# Reshaping a nanobody's interface with profilin

The target is profilin from the TACK group: MAQQTKKQLVHDLDFDLIFECSDSIRFVGICTTHGQLLDAKYRNGISPLLSDSGLQFSVMKSSIRHATRLDPEGNLGKPEYSITSYENVKRATIPIDSHLLLLVSFEKKADEGVIMKKILEIIKFSS

The starting nanobody, numbered sequentially like the target: QVKLQESGGGLVQPGESLTLSCAVSVRLSSISYFGWYRQAPGKQREMVASIDDDGGTNYLDSVKGRFTVSRDNTKNTVKLQMNSLKPEDTAIYYCNALRVRNGRLKFYWGQGTQVTVSS

Structure prediction before any mutation:
């Protein structure tokens, strides 16, 4: 009976829950650590800043940056997230298991500390 | 619901090979990726190999060159070919599937199959 029937929702992730973390969130996506985009969604009414091919390149670059942040000696533990602040947008990369990355972009003025805290709470409950 | 059932485990000698199979209750094309994980006694579960819907693969460093993951759409199965097995590969092996649809990620797990490599 230990580790018994796990609730499906505890292990699942819904992009709508991520969007609910802040009205400033523009985009949520999920990719493999190899850079393959599996799914992506913009908030209703948001015009993408990147073309389709630009998004694919950006996803690939995000996976490469994640790989460079792994500590080869393992002393730092696993990375929990990274944020890049561009002139027009902020983007976060959040590993959600050993080979999946959650990608979130949000408005430049958003408080990324608050957003990341909420996202990490959702991810912990989903795992 | 997606159901996964592993088979092909067993007891083998070092250097031998095994092929694990994972039967999938839905068409493979409806699944975003498949993974093989393993868990040895007293250790945390670790990813061993994965295969995406476009054929991209990833492997744990310690199994690269020895293990190969593949899909068999005809039999609706995912396979893990394990060559040059070592005692360190002894574990319960689990098939995992990720379905991503309309911003929803759902993970499914099989019940596992035991692989034992005698020392």
């Amino acid at each position: 009976m230990a580790q018994q029937t796990k609730k499906q929702l505890v292990h699942d992730l819904d992009f709508d829950l991520i969007f609910e973390c802040s009205d400033s969130i523009r985009f949520v996506g999920i990719c493999t650590t190899h850079g393959q985009l599996l799914d992506a969604k913009y908030r209703n009414g948001i015009s993408p800043l990147l073309s389709d091919s630009g998004l694919q390149f950006s996803v690939m670059k995000s996976s490469i940056r994640h790989a460079t942040r792994l500590d080869p000696e393992g002393n730092l533990g696993k990375p929990e997230y990274s944020i890049t602040s561009y002139e027009n947008v902020k983007r976060a990369t959040i590993p959600i298991d050993s080979h999946l990355l959650l990608l979130v972009s949000f408005e430049k003025k958003a408080d990324e500390g608050v957003i990341m805290k909420k996202i990490l709470e959702i991810i912990k409950f989903s795992s | 619901q997606v159901k996964l059932q592993e088979s092909g485990g067993g007891l083998v000698q070092p250097g031998e090979s095994l092929t694990l199979s994972c039967a999938v209750s839905v068409r493979l094309s409806s699944i975003s990726y498949f993974g093989w994980y393993r868990q040895a006694p007293g250790k945390q579960r670790e990813m061993v190999a994965s295969i995406d819907d476009d054929g991209g693969t990833n492997y744990l460093d310690s199994v690269k060159g020895r293990f190969t993951v593949s899909r068999d759409n005809t039999k609706n199965t995912v396979k893990l070919q394990m060559n040059s097995l070592k005692p360190e590969d002894t574990a319960i092996y689990y098939c995992n599937a990720l379905r991503v649809r309309n911003g929803r990620l759902k993970f499914y797990w099989g019940q596992g199959t035991q692989v034992t490599v005698s020392s």

However plausible they look, all structures and binding effects here are computed, not measured.

## Around the target's H99

Does the pair Y33E and D54Q enhance binding? Yes, the prediction is that it does. In CDR1, glutamate keeps the tyrosine's hydrogen bond and packing with target H99, and an acid is a natural partner for histidine. In CDR2, Q54 still rests against target Q36 but loses the aspartate's hydrogen bond. These contacts don't explain the gain, but both substitutions carry forward in the reference, our best design so far.

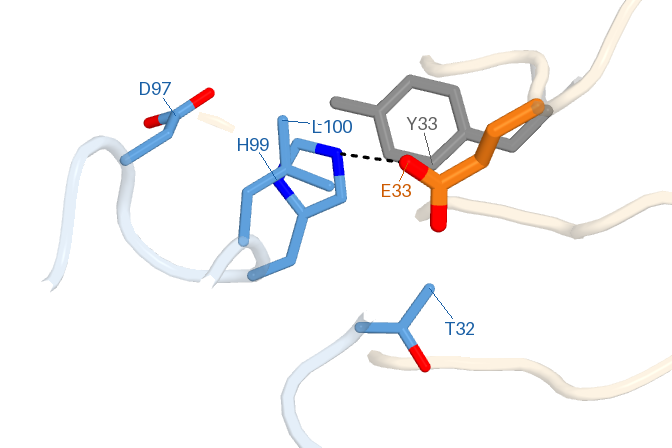
Y33E near target D97, H99 and L100, with the old side chain gray, the new one orange and target residues blue. The close-ups each come from a single predicted structure, whose polar contacts are dashed; the text counts only contacts that most of the models share.

Is N58F worth synthesizing for tighter binding? Likely yes, as it is predicted to bind better. This CDR2 position trades a hydrogen bond to target T33 for packing against H99. A phenyl ring offers histidine a broad, flat surface, which may be worth more than the polar contact. F58 joins the reference.

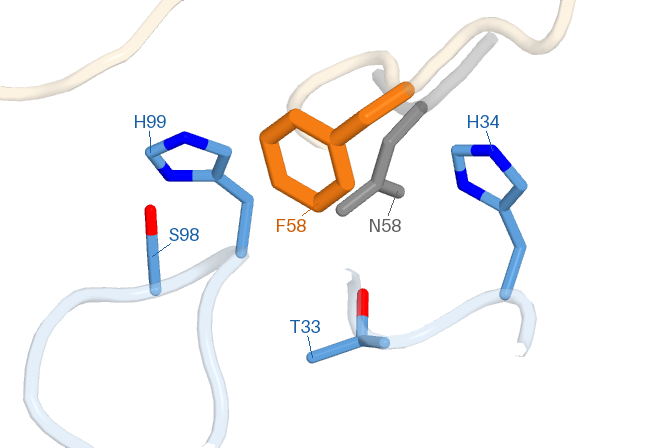
N58F with target T33, H34 and H99.

## CDR3 and the neighboring loops

Would F107Y bind less well than the reference? Yes, the model has it binding less well. In CDR3, F107 lies against target V10, H11, D12 and L100, with a backbone hydrogen bond to D12. Tyrosine keeps that bond but packs against only V10 and H11. In this pose, the added hydroxyl may keep the ring from settling against L100.

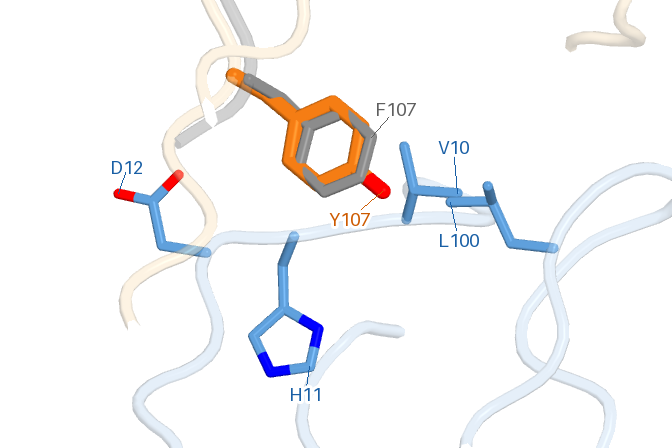
F107Y with target V10, H11, D12 and L100.

Is the candidate with S50P and L98I predicted to be the better binder? No, it is predicted to be far worse, with no reliable bound structure. The reference's S50 only grazes target H99, while its L98, in CDR3, packs against L100. Proline could distort the strand entering CDR2, or isoleucine's branching could spoil the leucine-to-leucine fit.

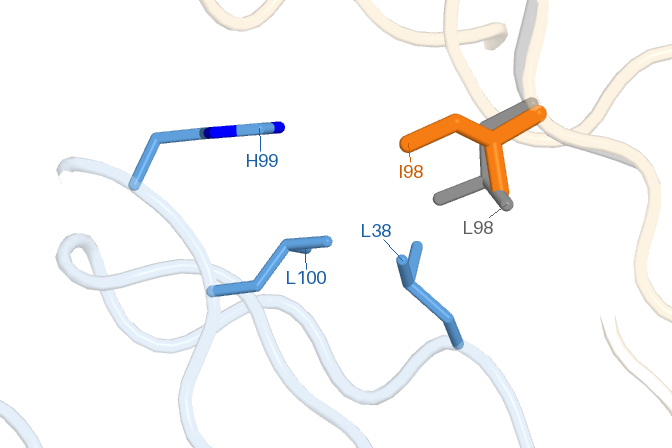
L98I laid onto the earlier pose, near target L38, H99 and L100.

Would Q54R with L105P compromise the binder's hold? Yes, the predicted loss is large, and the model cannot place the binder convincingly. The reference's Q54 rests on target Q36. Its L105 packs against L13, F15 and I30 and forms a backbone hydrogen bond with L13. Proline has less hydrophobic reach and no backbone NH, making it the likelier culprit, though the pairing prevents proof.

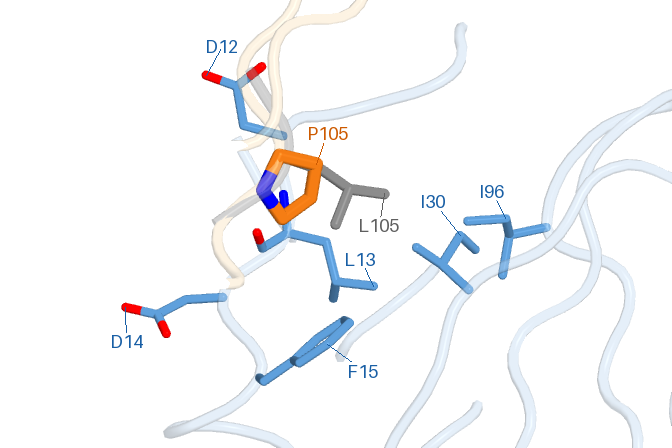
L105P laid onto the earlier pose, near target L13, F15 and I30.

Do S32N and D53S together enhance binding? No, they reduce predicted binding. Binder position 32, in CDR1, skims target L38 both before and after. In CDR2, S53 forms a hydrogen bond to Q36, which D53 hardly reached. The contacts don't account for the decline, and an extra hydrogen bond evidently guarantees nothing.

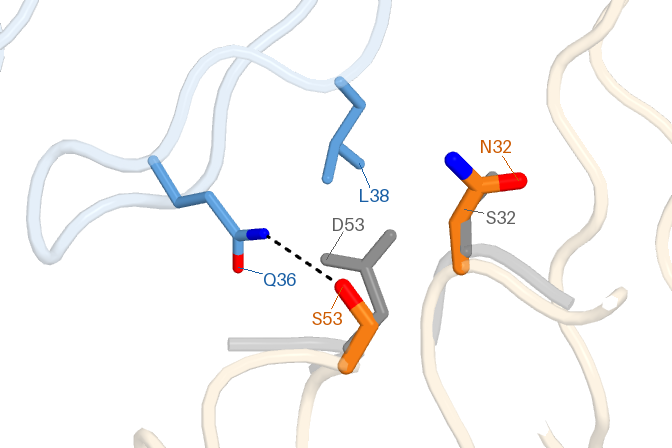
D53S and S32N with target Q36 and L38.

Is the D52T and L98W candidate worth making? No, it is expected to bind far worse, and its placement is uncertain. In the reference, D52 of CDR2 lies against target Q36 and L98 against L100. Tryptophan may be too bulky there. Both candidates that replace L98 fare badly, although each carries a second substitution.

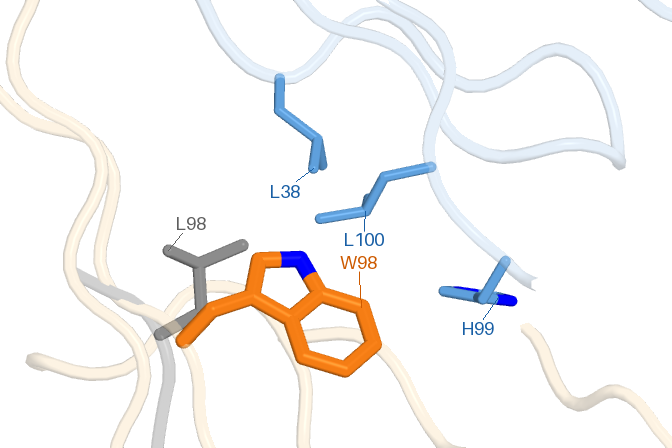
L98W near target L38, H99 and L100.

Would D53S with N102D bind less well than the reference? Yes, according to the prediction. This time S53 makes no lasting target contact. In CDR3, position 102 goes from brushing target D39 to a backbone hydrogen bond with it, and binder E33 regains packing on H99, a contact that varies between models. Placing an acid beside D39 may offset these gains, but D53S could also be responsible.

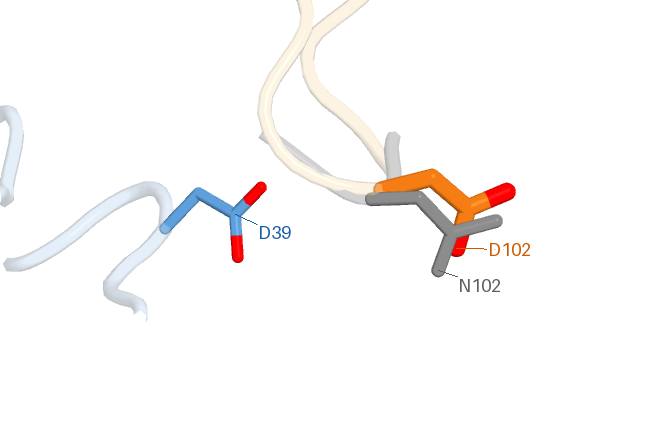
N102D beside target D39.

Does the model make N102S with F107L the better binder? No, it comes out far worse, without a trustworthy pose. N102 has only a faint contact with target D39 to lose, whereas F107 spans V10, H11, D12 and L100. Leucine probably cannot cover the same surface as the ring, though its effect is not isolated.

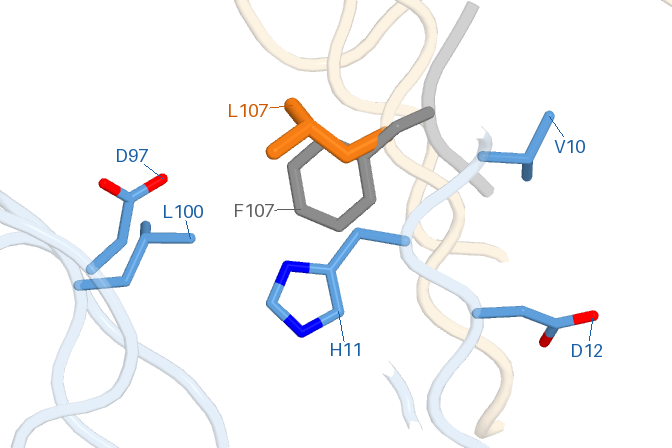
F107L near target V10, H11, D12 and L100.

Would G103K with L105W loosen the binder's hold? Yes, severely in the prediction, which settles on no dependable complex. The reference's G103 uses its backbone to hydrogen-bond with target F15 and D39, a close approach that glycine makes easy. Lysine could obstruct it, and tryptophan could overfill L105's space among target L13, F15 and I30.

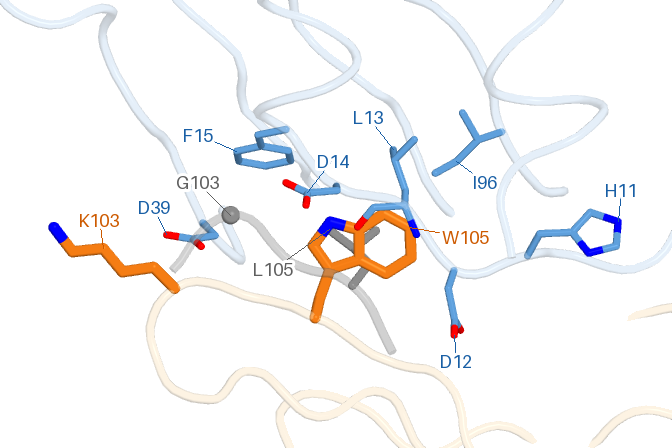
L105W and G103K laid onto the earlier pose, near target L13, F15 and D39.

Does combining N102S with G103R enhance binding? No, computed binding falls sharply, and the binder's position is again unclear. Arginine might seem a good match for target D39, but G103 reaches D39 and F15 through its backbone, and the loop may have no room for a long side chain. N102S, which alters a marginal D39 contact, could contribute too.

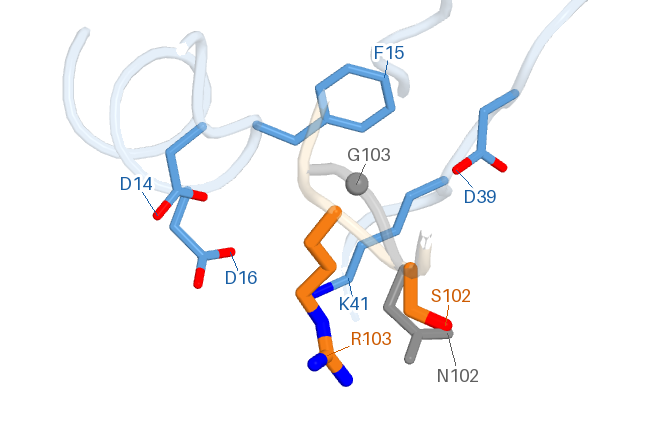
G103R and N102S near target D14, F15, D16 and D39.

Is F58W with F107L worth synthesizing? No, its predicted binding is much weaker, with no credible pose. It enlarges the binder ring on target H99 and removes the one on V10, H11, D12 and L100. Two large losses now share F107L, suggesting that this position prefers an aromatic residue and leaving tryptophan at 58 unresolved.

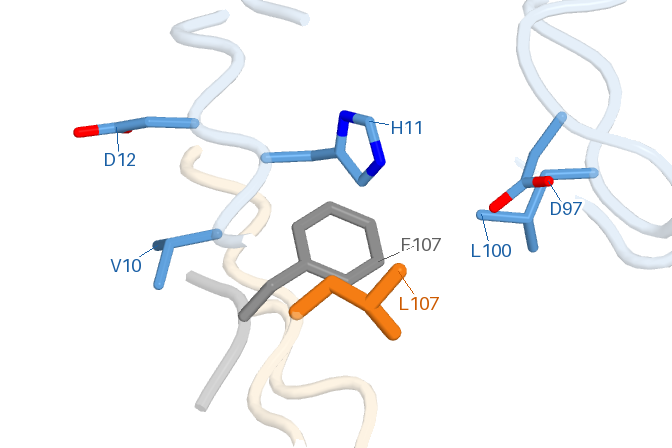
F107L with target V10, H11, D12 and L100.

## The edge near the target's Q36 and L38

Would S32N alone bind less well than the reference? No, it is predicted to bind about as well. Serine and asparagine both just brush target L38, so little is at stake, and S32 stays. This points to D53S as the likelier cause of their earlier joint decline.

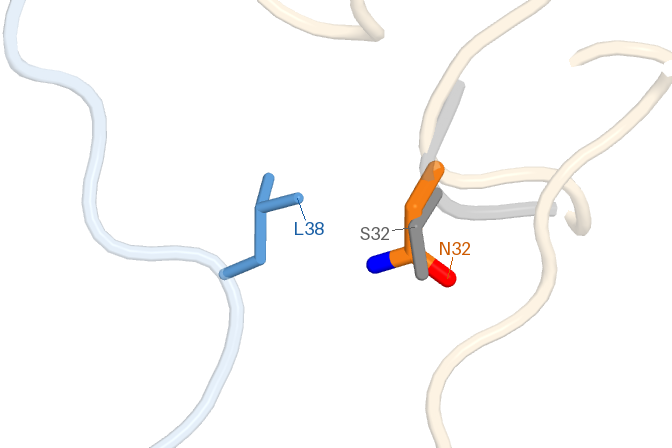
S32N beside target L38.

## Across CDR2 and CDR3

Is the candidate with D52S, D53N and K106R the better binder? Yes, it is predicted to be better. S52 hydrogen-bonds to target Q36, where aspartate only packed, and N53 gives up a faint contact with that residue. In CDR3, R106 keeps lysine's packing on target D12 but moves its salt bridge from D12 to D14, while binder R104 loses its own bridge to D14. Binder E33 also packs on H99 again.

Shedding two acids may help against a target surface with several aspartates, but no single substitution can claim the gain. All three enter the reference.

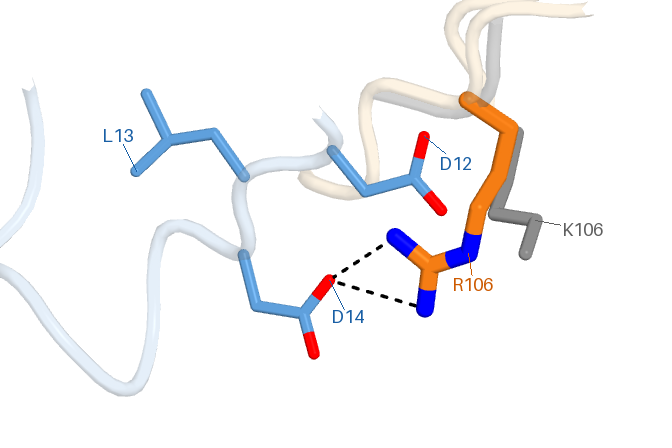
K106R with target D12, L13 and D14.

Would Q54R with F107Y compromise the hold of this new reference? Unlikely, as the hold is predicted to tighten, and both are kept. The pose shifts. R54 leaves target Q36 and lightly touches L37 and Q56. Y107 gives up phenylalanine's contacts with V10, H11, D12 and L100 and hydrogen-bonds to D97, which loses its bond to binder Y37.

Binder N102 takes over G103's backbone bond to target F15 and packs there too, R104 settles against D14, and E33 loses its packing on H99. F107Y alone scored against the earlier reference as a loss, so its effect seems to depend on the surrounding sequence and pose, which here give its hydroxyl a partner.

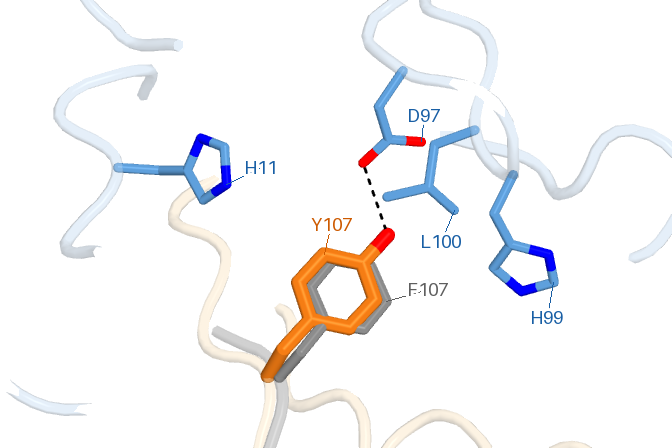
F107Y near target H11, D97, H99 and L100, with the old binder laid onto the new pose.

## What this profilin wants from a binder

The best design overall carries Y33E, D52S, D53N, D54R, N58F, K106R and F107Y. It has a confidently modelled interface and is predicted to bind far better than the start.

Its sequence is: QVKLQESGGGLVQPGESLTLSCAVSVRLSSISEFGWYRQAPGKQREMVASISNRGGTFYLDSVKGRFTVSRDNTKNTVKLQMNSLKPEDTAIYYCNALRVRNGRLRYYWGQGTQVTVSS

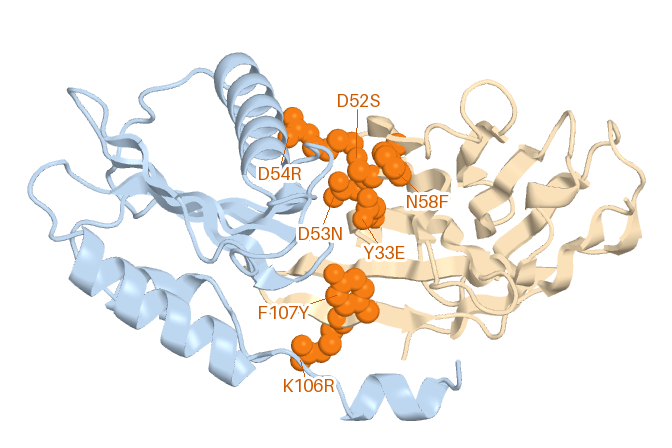
The final complex, with the target pale blue, the binder pale orange and side chains that differ from the start as orange spheres.

The predictions favor an interface carried mainly by CDR3. Its aliphatic side chains meet the target's strands: L98 on L100, V100 on L38 and D39, and L105 on I30 and L100 as well as the loop residue H11. Binder N102 and G103 supply backbone bonds to target D39, with N102 also holding F15. Binder R104 and R106 lie against D14 and V10, respectively. Position 107 appears to need a ring, with tyrosine favored in the pose where it reaches target D97.

Elsewhere, the models favor a hydrogen-bonding glutamate at binder position 33 for target H99, which framework residue M47 also contacts, and a phenylalanine at 58, now against target H34. Neutral polar residues at 52 and 53 and arginine at 54 are favored as part of their combinations.

The predictions discourage replacing binder L98, G103 or L105, putting proline at 50, or using leucine at 107, serine at 53, or serine or aspartate at 102. Each warning comes from paired substitutions, so it is best treated as a caution about that combination as much as about the single residue.